Student: The target is the S1 RNA-binding domain of a bacterial transcription accessory protein.

Target sequence: MEELFKRLEISSLDEAAQAKLKAVETASLAAELGLGEETLKDIIADLLKPGRDLRDSFDAPVLRQDVLDIKDLRIGQKLEGVVRNVVDFGAFVDIGIHEDGLIHISKISKNFIKHPSQVLSVGDLVTVWVDKLDVEREKVNLSLIAPNESN

Starting minibinder: SRYRVLRKVRALREAIIRGAPDEEIKRRLRELLEEIAEVYGIDIEINDDVVRRVFYILKRNGGAFEYFDDDEEHEELILYYLRFIAFELEANQ

In silico complex, binder last:
Amino acid sequence: MEELFKRLEISSLDEAAQAKLKAVETASLAAELGLGEETLKDIIADLLKPGRDLRDSFDAPVLRQDVLDIKDLRIGQKLEGVVRNVVDFGAFVDIGIHEDGLIHISKISKNFIKHPSQVLSVGDLVTVWVDKLDVEREKVNLSLIAPNESN
Amino acid sequence: SRYRVLRKVRALREAIIRGAPDEEIKRRLRELLEEIAEVYGIDIEINDDVVRRVFYILKRNGGAFEYFDDDEEHEELILYYLRFIAFELEANQ
Repeated sequence: MEELFKRLEISSLDEAAQAKLKAVETASLAAELGLGEETLKDIIADLLKPGRDLRDSFDAPVLRQDVLDIKDLRIGQKLEGVVRNVVDFGAFVDIGIHEDGLIHISKISKNFIKHPSQVLSVGDLVTVWVDKLDVEREKVNLSLIAPNESN
Repeated sequence: SRYRVLRKVRALREAIIRGAPDEEIKRRLRELLEEIAEVYGIDIEINDDVVRRVFYILKRNGGAFEYFDDDEEHEELILYYLRFIAFELEANQ
């Protein structure tokens, strides 16, 4: 999957990506990827049919590999990111947009913590949710606490 | 009211950014913490120890106030630390 996206220069499943997938010369690309041509055709067909229920791997995190545009984010969206800096008031996380997002200290744990370093370290791969967005200022606030998780 | 809290957050943040004397920062912080405790119903006495503890946190985080110009984010941070101190004081009794 990731190798396919790299070769087609796809960072998200938007209309441009769909056009690229439809235009793929499957025999040549399958050979480059080390796949059977029918296997690649099946993969592409699955990517073009968003209604399939057998693949949890097509949630929002699968598209995080490339730079995202902040305009494409939604409040409550689930993302993966890498912790880039940990400070007393929170942690800065690279989620694939131009600016790092901030996890406020109150959104790191349901329990009180004195410092974010009690939970997070630089380089940690984390699952986060978009808590607040300010597109004009290119600010994204993130949470380690899932929106529907209580306790 | 929360509007009064946010005005005091802004005044404190602006004082920190311009490098105001520690005495001014502590005075503004005390007033803010008293308003937060009243508005959010936090059962804590805003004494010199409480002010000093939050002041240390803010001094170490001075760069954070320059990064964020959102009064609500700064309110959340200060509220979080006040609740944390209140929780610690209760747990140690």

Tutor: All the structures and binding effects here come from computation rather than measurement.

Student: Do the binder changes F68P, R83Q and F84M disrupt association with the target?

Tutor: No, predicted association is about the same, so we keep the starting design. There, loop residue F68 lies against target F89, F92, L102 and K139. In helix 4, R83 and F84 meet target F112, and F84 also reaches K114. The variant's placement is uncertain, so contacts cannot explain why losing two aromatic rings costs so little.

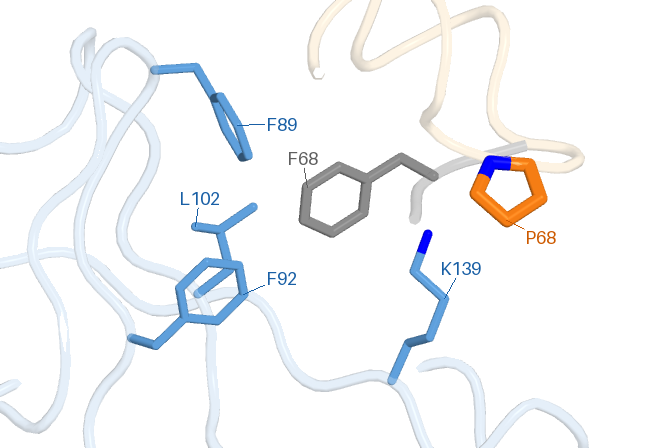
F68P beside target F89, F92, L102 and K139, with the old side chain gray, the new one orange and target residues blue. Here and below, any dashes link polar atoms that lie close in one sampled model; the text goes by what most predictions agree on, which may be fewer bonds.

Student: Does the variant with E76K and F84H hold on more tightly?

Tutor: Seemingly not; its predicted grip loosens. Binder E76 rests on target H104 and forms a salt bridge with K132. Lysine could repel that partner, while histidine at 84 offers target F112 a more polar neighbor. Either might hurt, but the new contacts are uncertain.

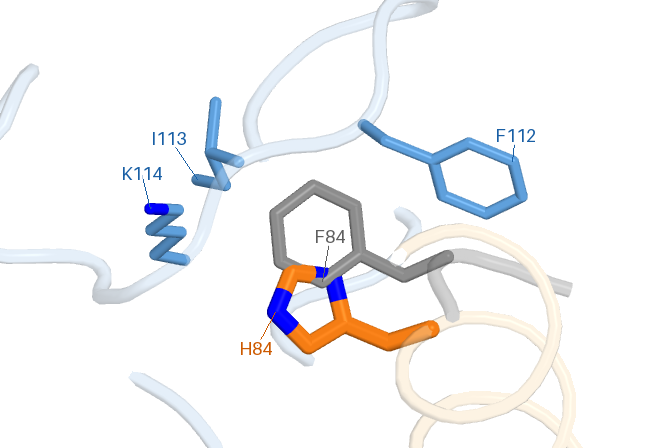
F84H near target F112, I113 and K114.

Student: Good or bad for binding: E76G, L77A and Y80F?

Tutor: Bad, the predictions say, and no reliable arrangement emerges. In helix 4, L77 contacts target F89 and H104, while Y80 fits against I105, S106 and F112 and hydrogen-bonds to the I113 backbone. The changes shrink the leucine, remove the tyrosine's hydroxyl and add a helix-weakening glycine, so there are several suspects.

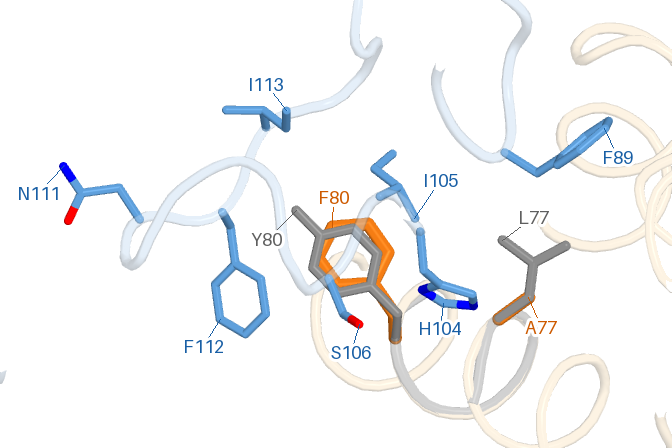
Y80F and L77A overlaid on the earlier pose, near target F89, H104, F112 and I113.

Student: Are E73A, Y80F and Y81V tolerated without loss of affinity?

Tutor: No, predicted affinity falls, and the binder's position is unclear. Binder E73 pairs with target K139 and hydrogen-bonds to N141, while Y81 touches I105 and bonds to the D88 backbone. All three replacements lack side-chain polar groups, which suggests that some of those bonds matter.

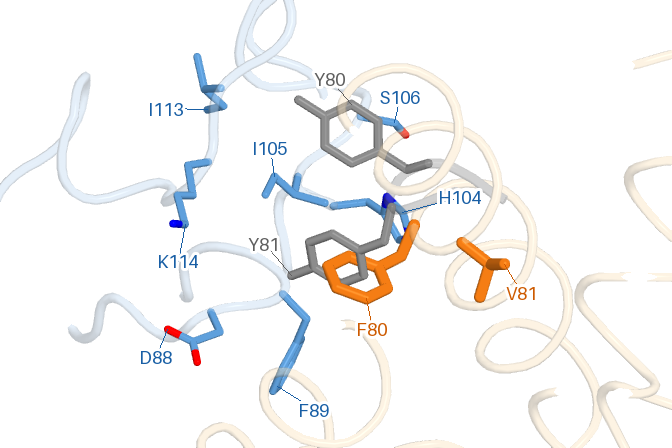
Y80F and Y81V overlaid on the earlier pose, near target D88, I105 and I113.

Student: Do E73D and F84M disrupt association?

Tutor: No, association is predicted to improve, and this becomes the working design. The shorter acid at 73 keeps its bond to target N141, switches its salt bridge from K139 to K132, and gains a backbone hydrogen bond with H104. M84 still meets target F112 but leaves K114, and binder N61 loses touch with target F89. Aspartate may fit this polar patch better, though methionine could contribute too.

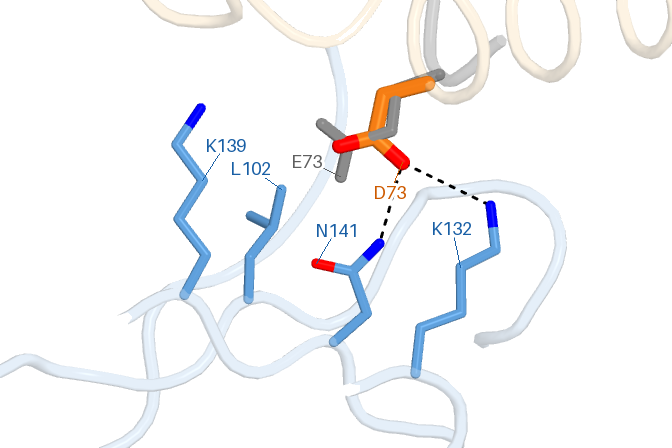
E73D among target L102, K132, K139 and N141.

Student: Does the variant with Y80V and Y81L hold on more tightly?

Tutor: Seemingly not; its modelled grip loosens sharply, with no dependable placement. Binder Y81 only grazes target D88 and I105 in the working design, whereas Y80 keeps its broad contact and its bond to I113. Valine offers neither that reach nor a hydroxyl, making position 80 the likelier cause.

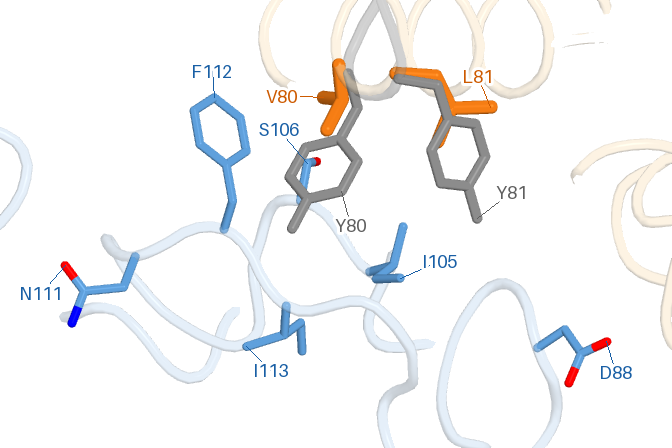
Y80V and Y81L overlaid on the earlier pose, near target D88, I105, F112 and I113.

Student: Good or bad for binding: R60G and E76A?

Tutor: Neither, as predicted, so the working design stands. In helix 3, position 60 gives up its salt bridge with target D88. Alanine at 76 loses a hydrogen bond to target S106 and only brushes H104. Those polar contacts appear dispensable here, perhaps because water can replace them.

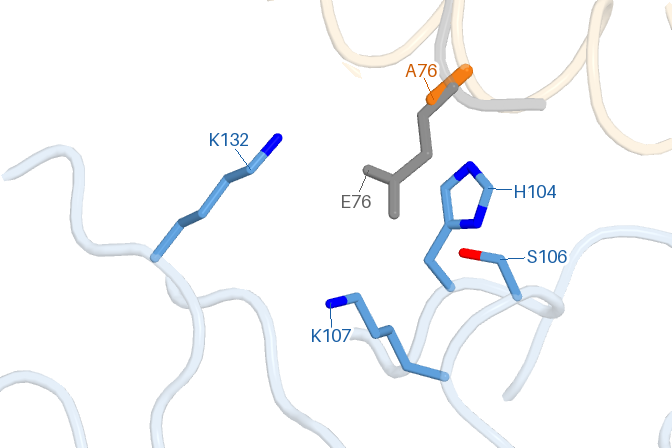
E76A near target H104, S106, K107 and K132.

Student: Are D69E and E88Y tolerated without loss of affinity?

Tutor: No, a large loss is predicted. The binder's loop residue D69 forms salt bridges with target R137 and K139, and its E88, in helix 4, forms one with K114. Glutamate keeps the charge at 69 but lengthens its reach, while tyrosine removes the charge at 88. Either could upset the pairing, though the variant's pose is unresolved.

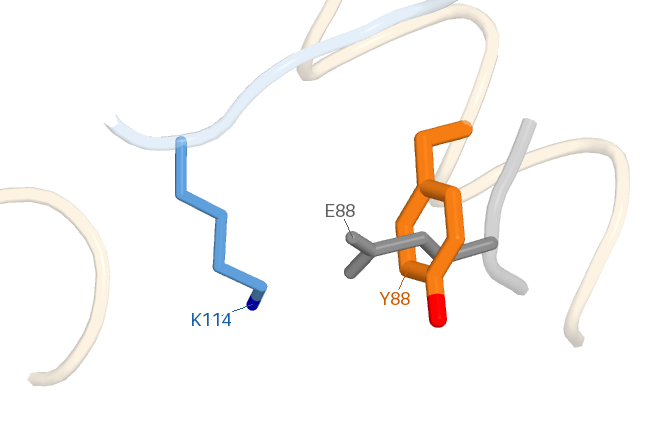
E88Y overlaid on the earlier pose, beside target K114.

Student: Do D71L and F87A disrupt association?

Tutor: No, computed association is essentially unaffected, and neither change is kept. Binder position 71 makes no lasting target contact either way, and alanine at 87 still touches target F112, so the ring seems unnecessary. Binder D69 also loses its bridge to target R137 without evident cost.

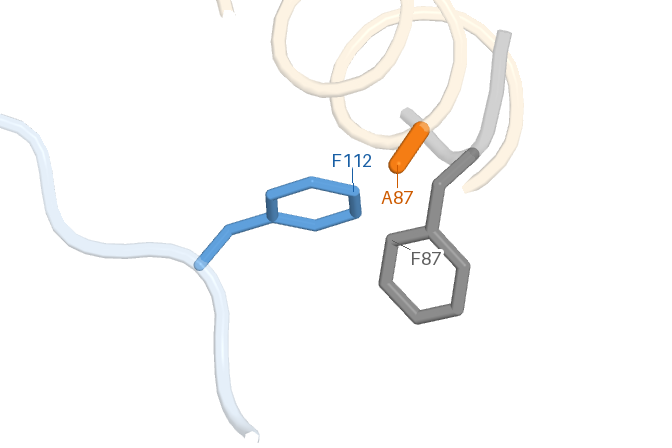
F87A beside target F112.

Student: Does the variant with F68W, L77N and Y80P hold on more tightly?

Tutor: Seemingly not; its predicted grip is far weaker, and its position cannot be trusted. Tryptophan adds bulk where F68 meets target F89 and L102, and asparagine puts a polar group where L77 meets F89 and H104. Proline removes Y80's ring and hydroxyl and probably distorts helix 4.

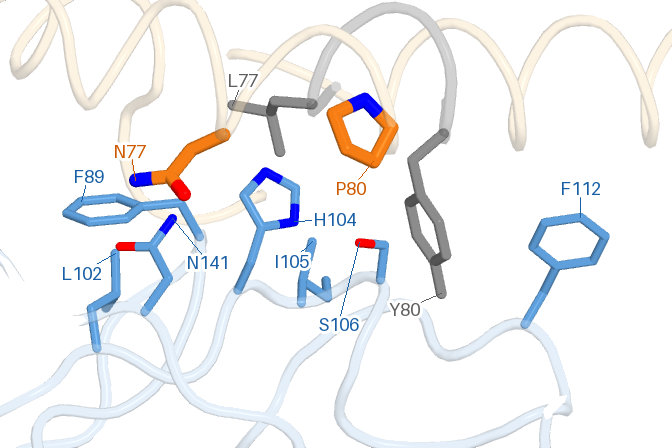
Y80P and L77N overlaid on the earlier pose, near target F89, H104, I105 and F112.

Student: Good or bad for binding: I16V and I57Y?

Tutor: Good, by prediction, and both join the working design. Position 16, in helix 1, stays off the target. Position 57, in helix 3, previously had no steady contact, but tyrosine just reaches target K114, and binder R60 gains a hydrogen bond to that residue's backbone. The longer side chain may help settle this edge.

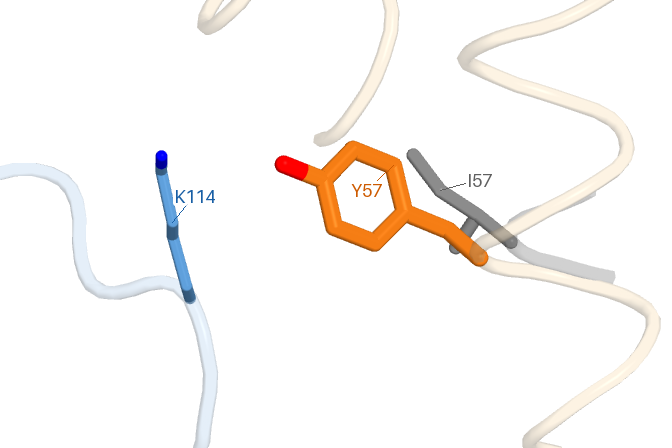
I57Y beside target K114.

Student: Are N61A and G62E tolerated without loss of affinity?

Tutor: Yes, and predicted affinity even improves, so we keep both. N61 sat against target D88, whereas alanine lightly touches D88 and F89. Position 62 makes no steady contact before or after. Elsewhere, binder Y67 gains a backbone hydrogen bond with target K139, and D69 settles against R137. Both replacements favor a helix, so they may steady helix 3.

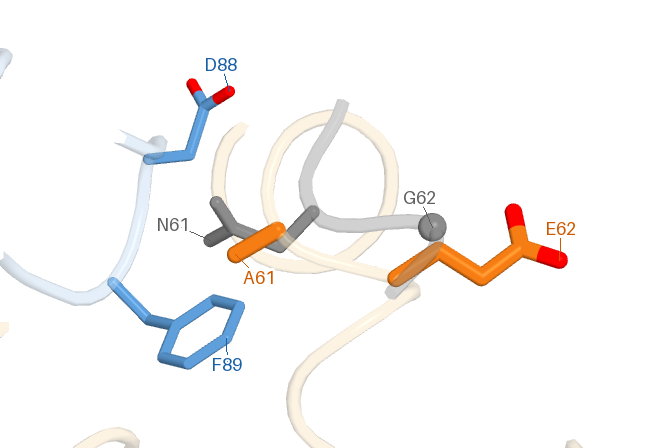
N61A and G62E near target D88 and F89.

Student: Do A11E, L32A and H74I disrupt association?

Tutor: No, predicted association improves greatly, and all three enter the working design. These positions, in helices 1, 2 and 4, have no persistent target contact before or after, although binder D70 gains a salt bridge with target K132. An adjustment of the binder's fold is possible, but the contacts hardly explain so large a gain.

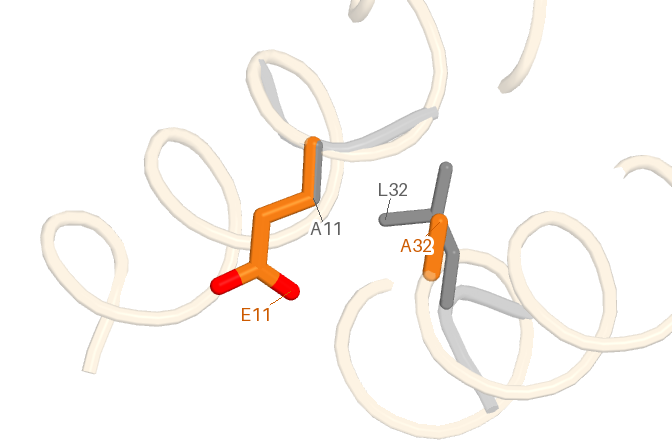
A11E and L32A, with no target residue close enough to draw.

Student: Does the variant with G63P and F87A hold on more tightly?

Tutor: Seemingly not; its predicted grip stays similar, and we leave both out. Proline in helix 3 skims target F89 as glycine did, and alanine at 87 again keeps contact with F112. Binder A61 loses contact with target D88, apparently at little cost.

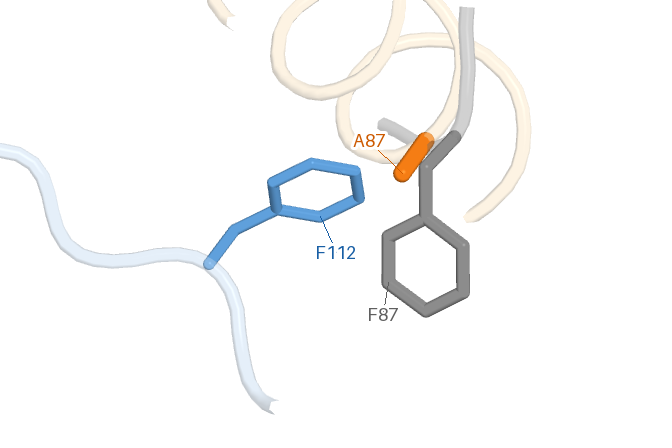
F87A next to target F112.

Student: Good or bad for binding: A61N and R83L?

Tutor: Very bad, in the predictions. Asparagine keeps alanine's contacts with target D88 and F89 and adds a hydrogen bond to the F89 backbone. Leucine at 83 meets F112 as arginine did. These contacts don't explain the drop. It fits the earlier gain with alanine at 61, but neither comparison isolates that position.

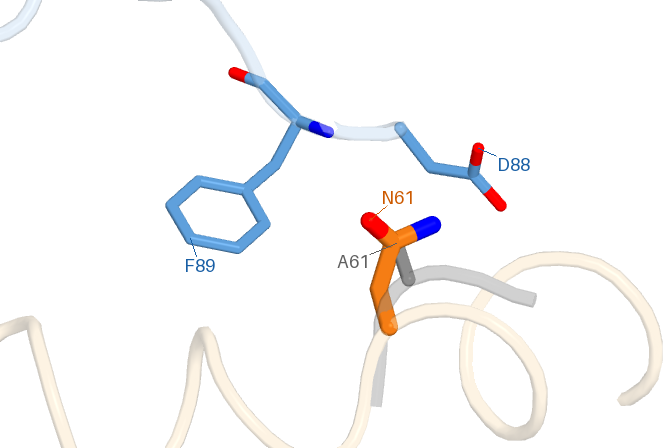
A61N beside target D88 and F89.

Student: Are I25V and I44A tolerated without loss of affinity?

Tutor: No, computed affinity drops steeply, and no clear pose remains. Neither isoleucine, in helix 2 and a loop respectively, has steady target contact. Trimming them may loosen the binder's own packing.

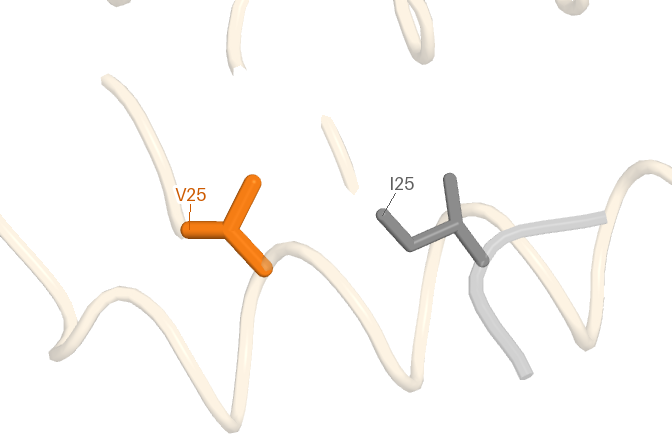
I25V overlaid on the earlier pose, with no target residue close enough to draw.

Student: Do E75A and L89I disrupt association?

Tutor: No, predicted association is much the same, so the working design stays. Both positions lie in helix 4 and make no regular target contact before or after, which may be why they matter little.

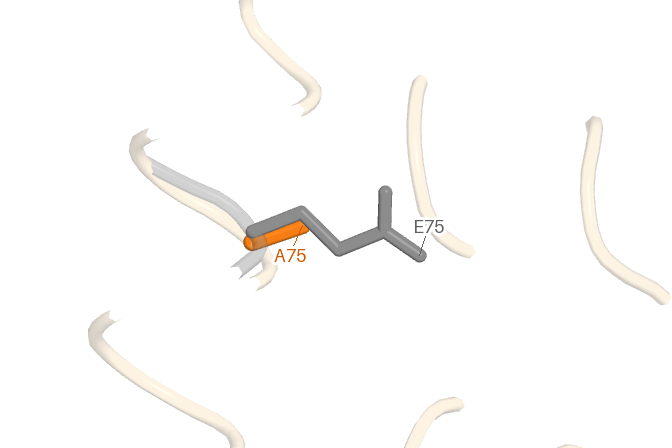
E75A, with no target residue close enough to draw.

Student: Which design comes out best overall?

Tutor: The one carrying A11E, I16V, L32A, I57Y, N61A, G62E, E73D, H74I and F84M. It is predicted to bind far better than the start, with a confidently modelled interface.

Final sequence: SRYRVLRKVRELREAVIRGAPDEEIKRRLREALEEIAEVYGIDIEINDDVVRRVFYYLKRAEGAFEYFDDDEDIEELILYYLRMIAFELEANQ

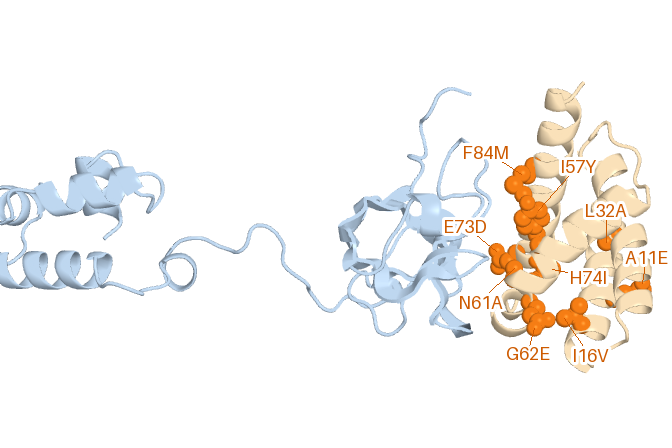
The final complex, with the target pale blue, the binder pale orange and side chains that differ from the start as orange spheres.

Student: So what does this target want from a binder?

Tutor: The predictions favor nonpolar cover for two patches. Around target F89 and L102, that comes from aromatic Y67 and F68, L77, and small alanines at 61 and 64. Around target I105 and F112, it comes from Y80, with its hydrogen bond to I113, helped by R83 and M84. Every variant replacing Y80 fares worse, though each carries other changes.

They also favor acids facing the target's positive charges: binder D69 toward R137 and K139, D70 and D73 toward K132, and E88 toward K114, which Y57 also touches. Positions 60, 76 and 87 can accept small side chains in the variants seen.

The predictions argue against proline within helix 4, stripping L77 or Y80, and trimming I25 and I44 together. They also suggest caution with lysine at 76 and with altering the acids at 69 and 88. Since the changes come in groups, each single-residue preference remains an inference.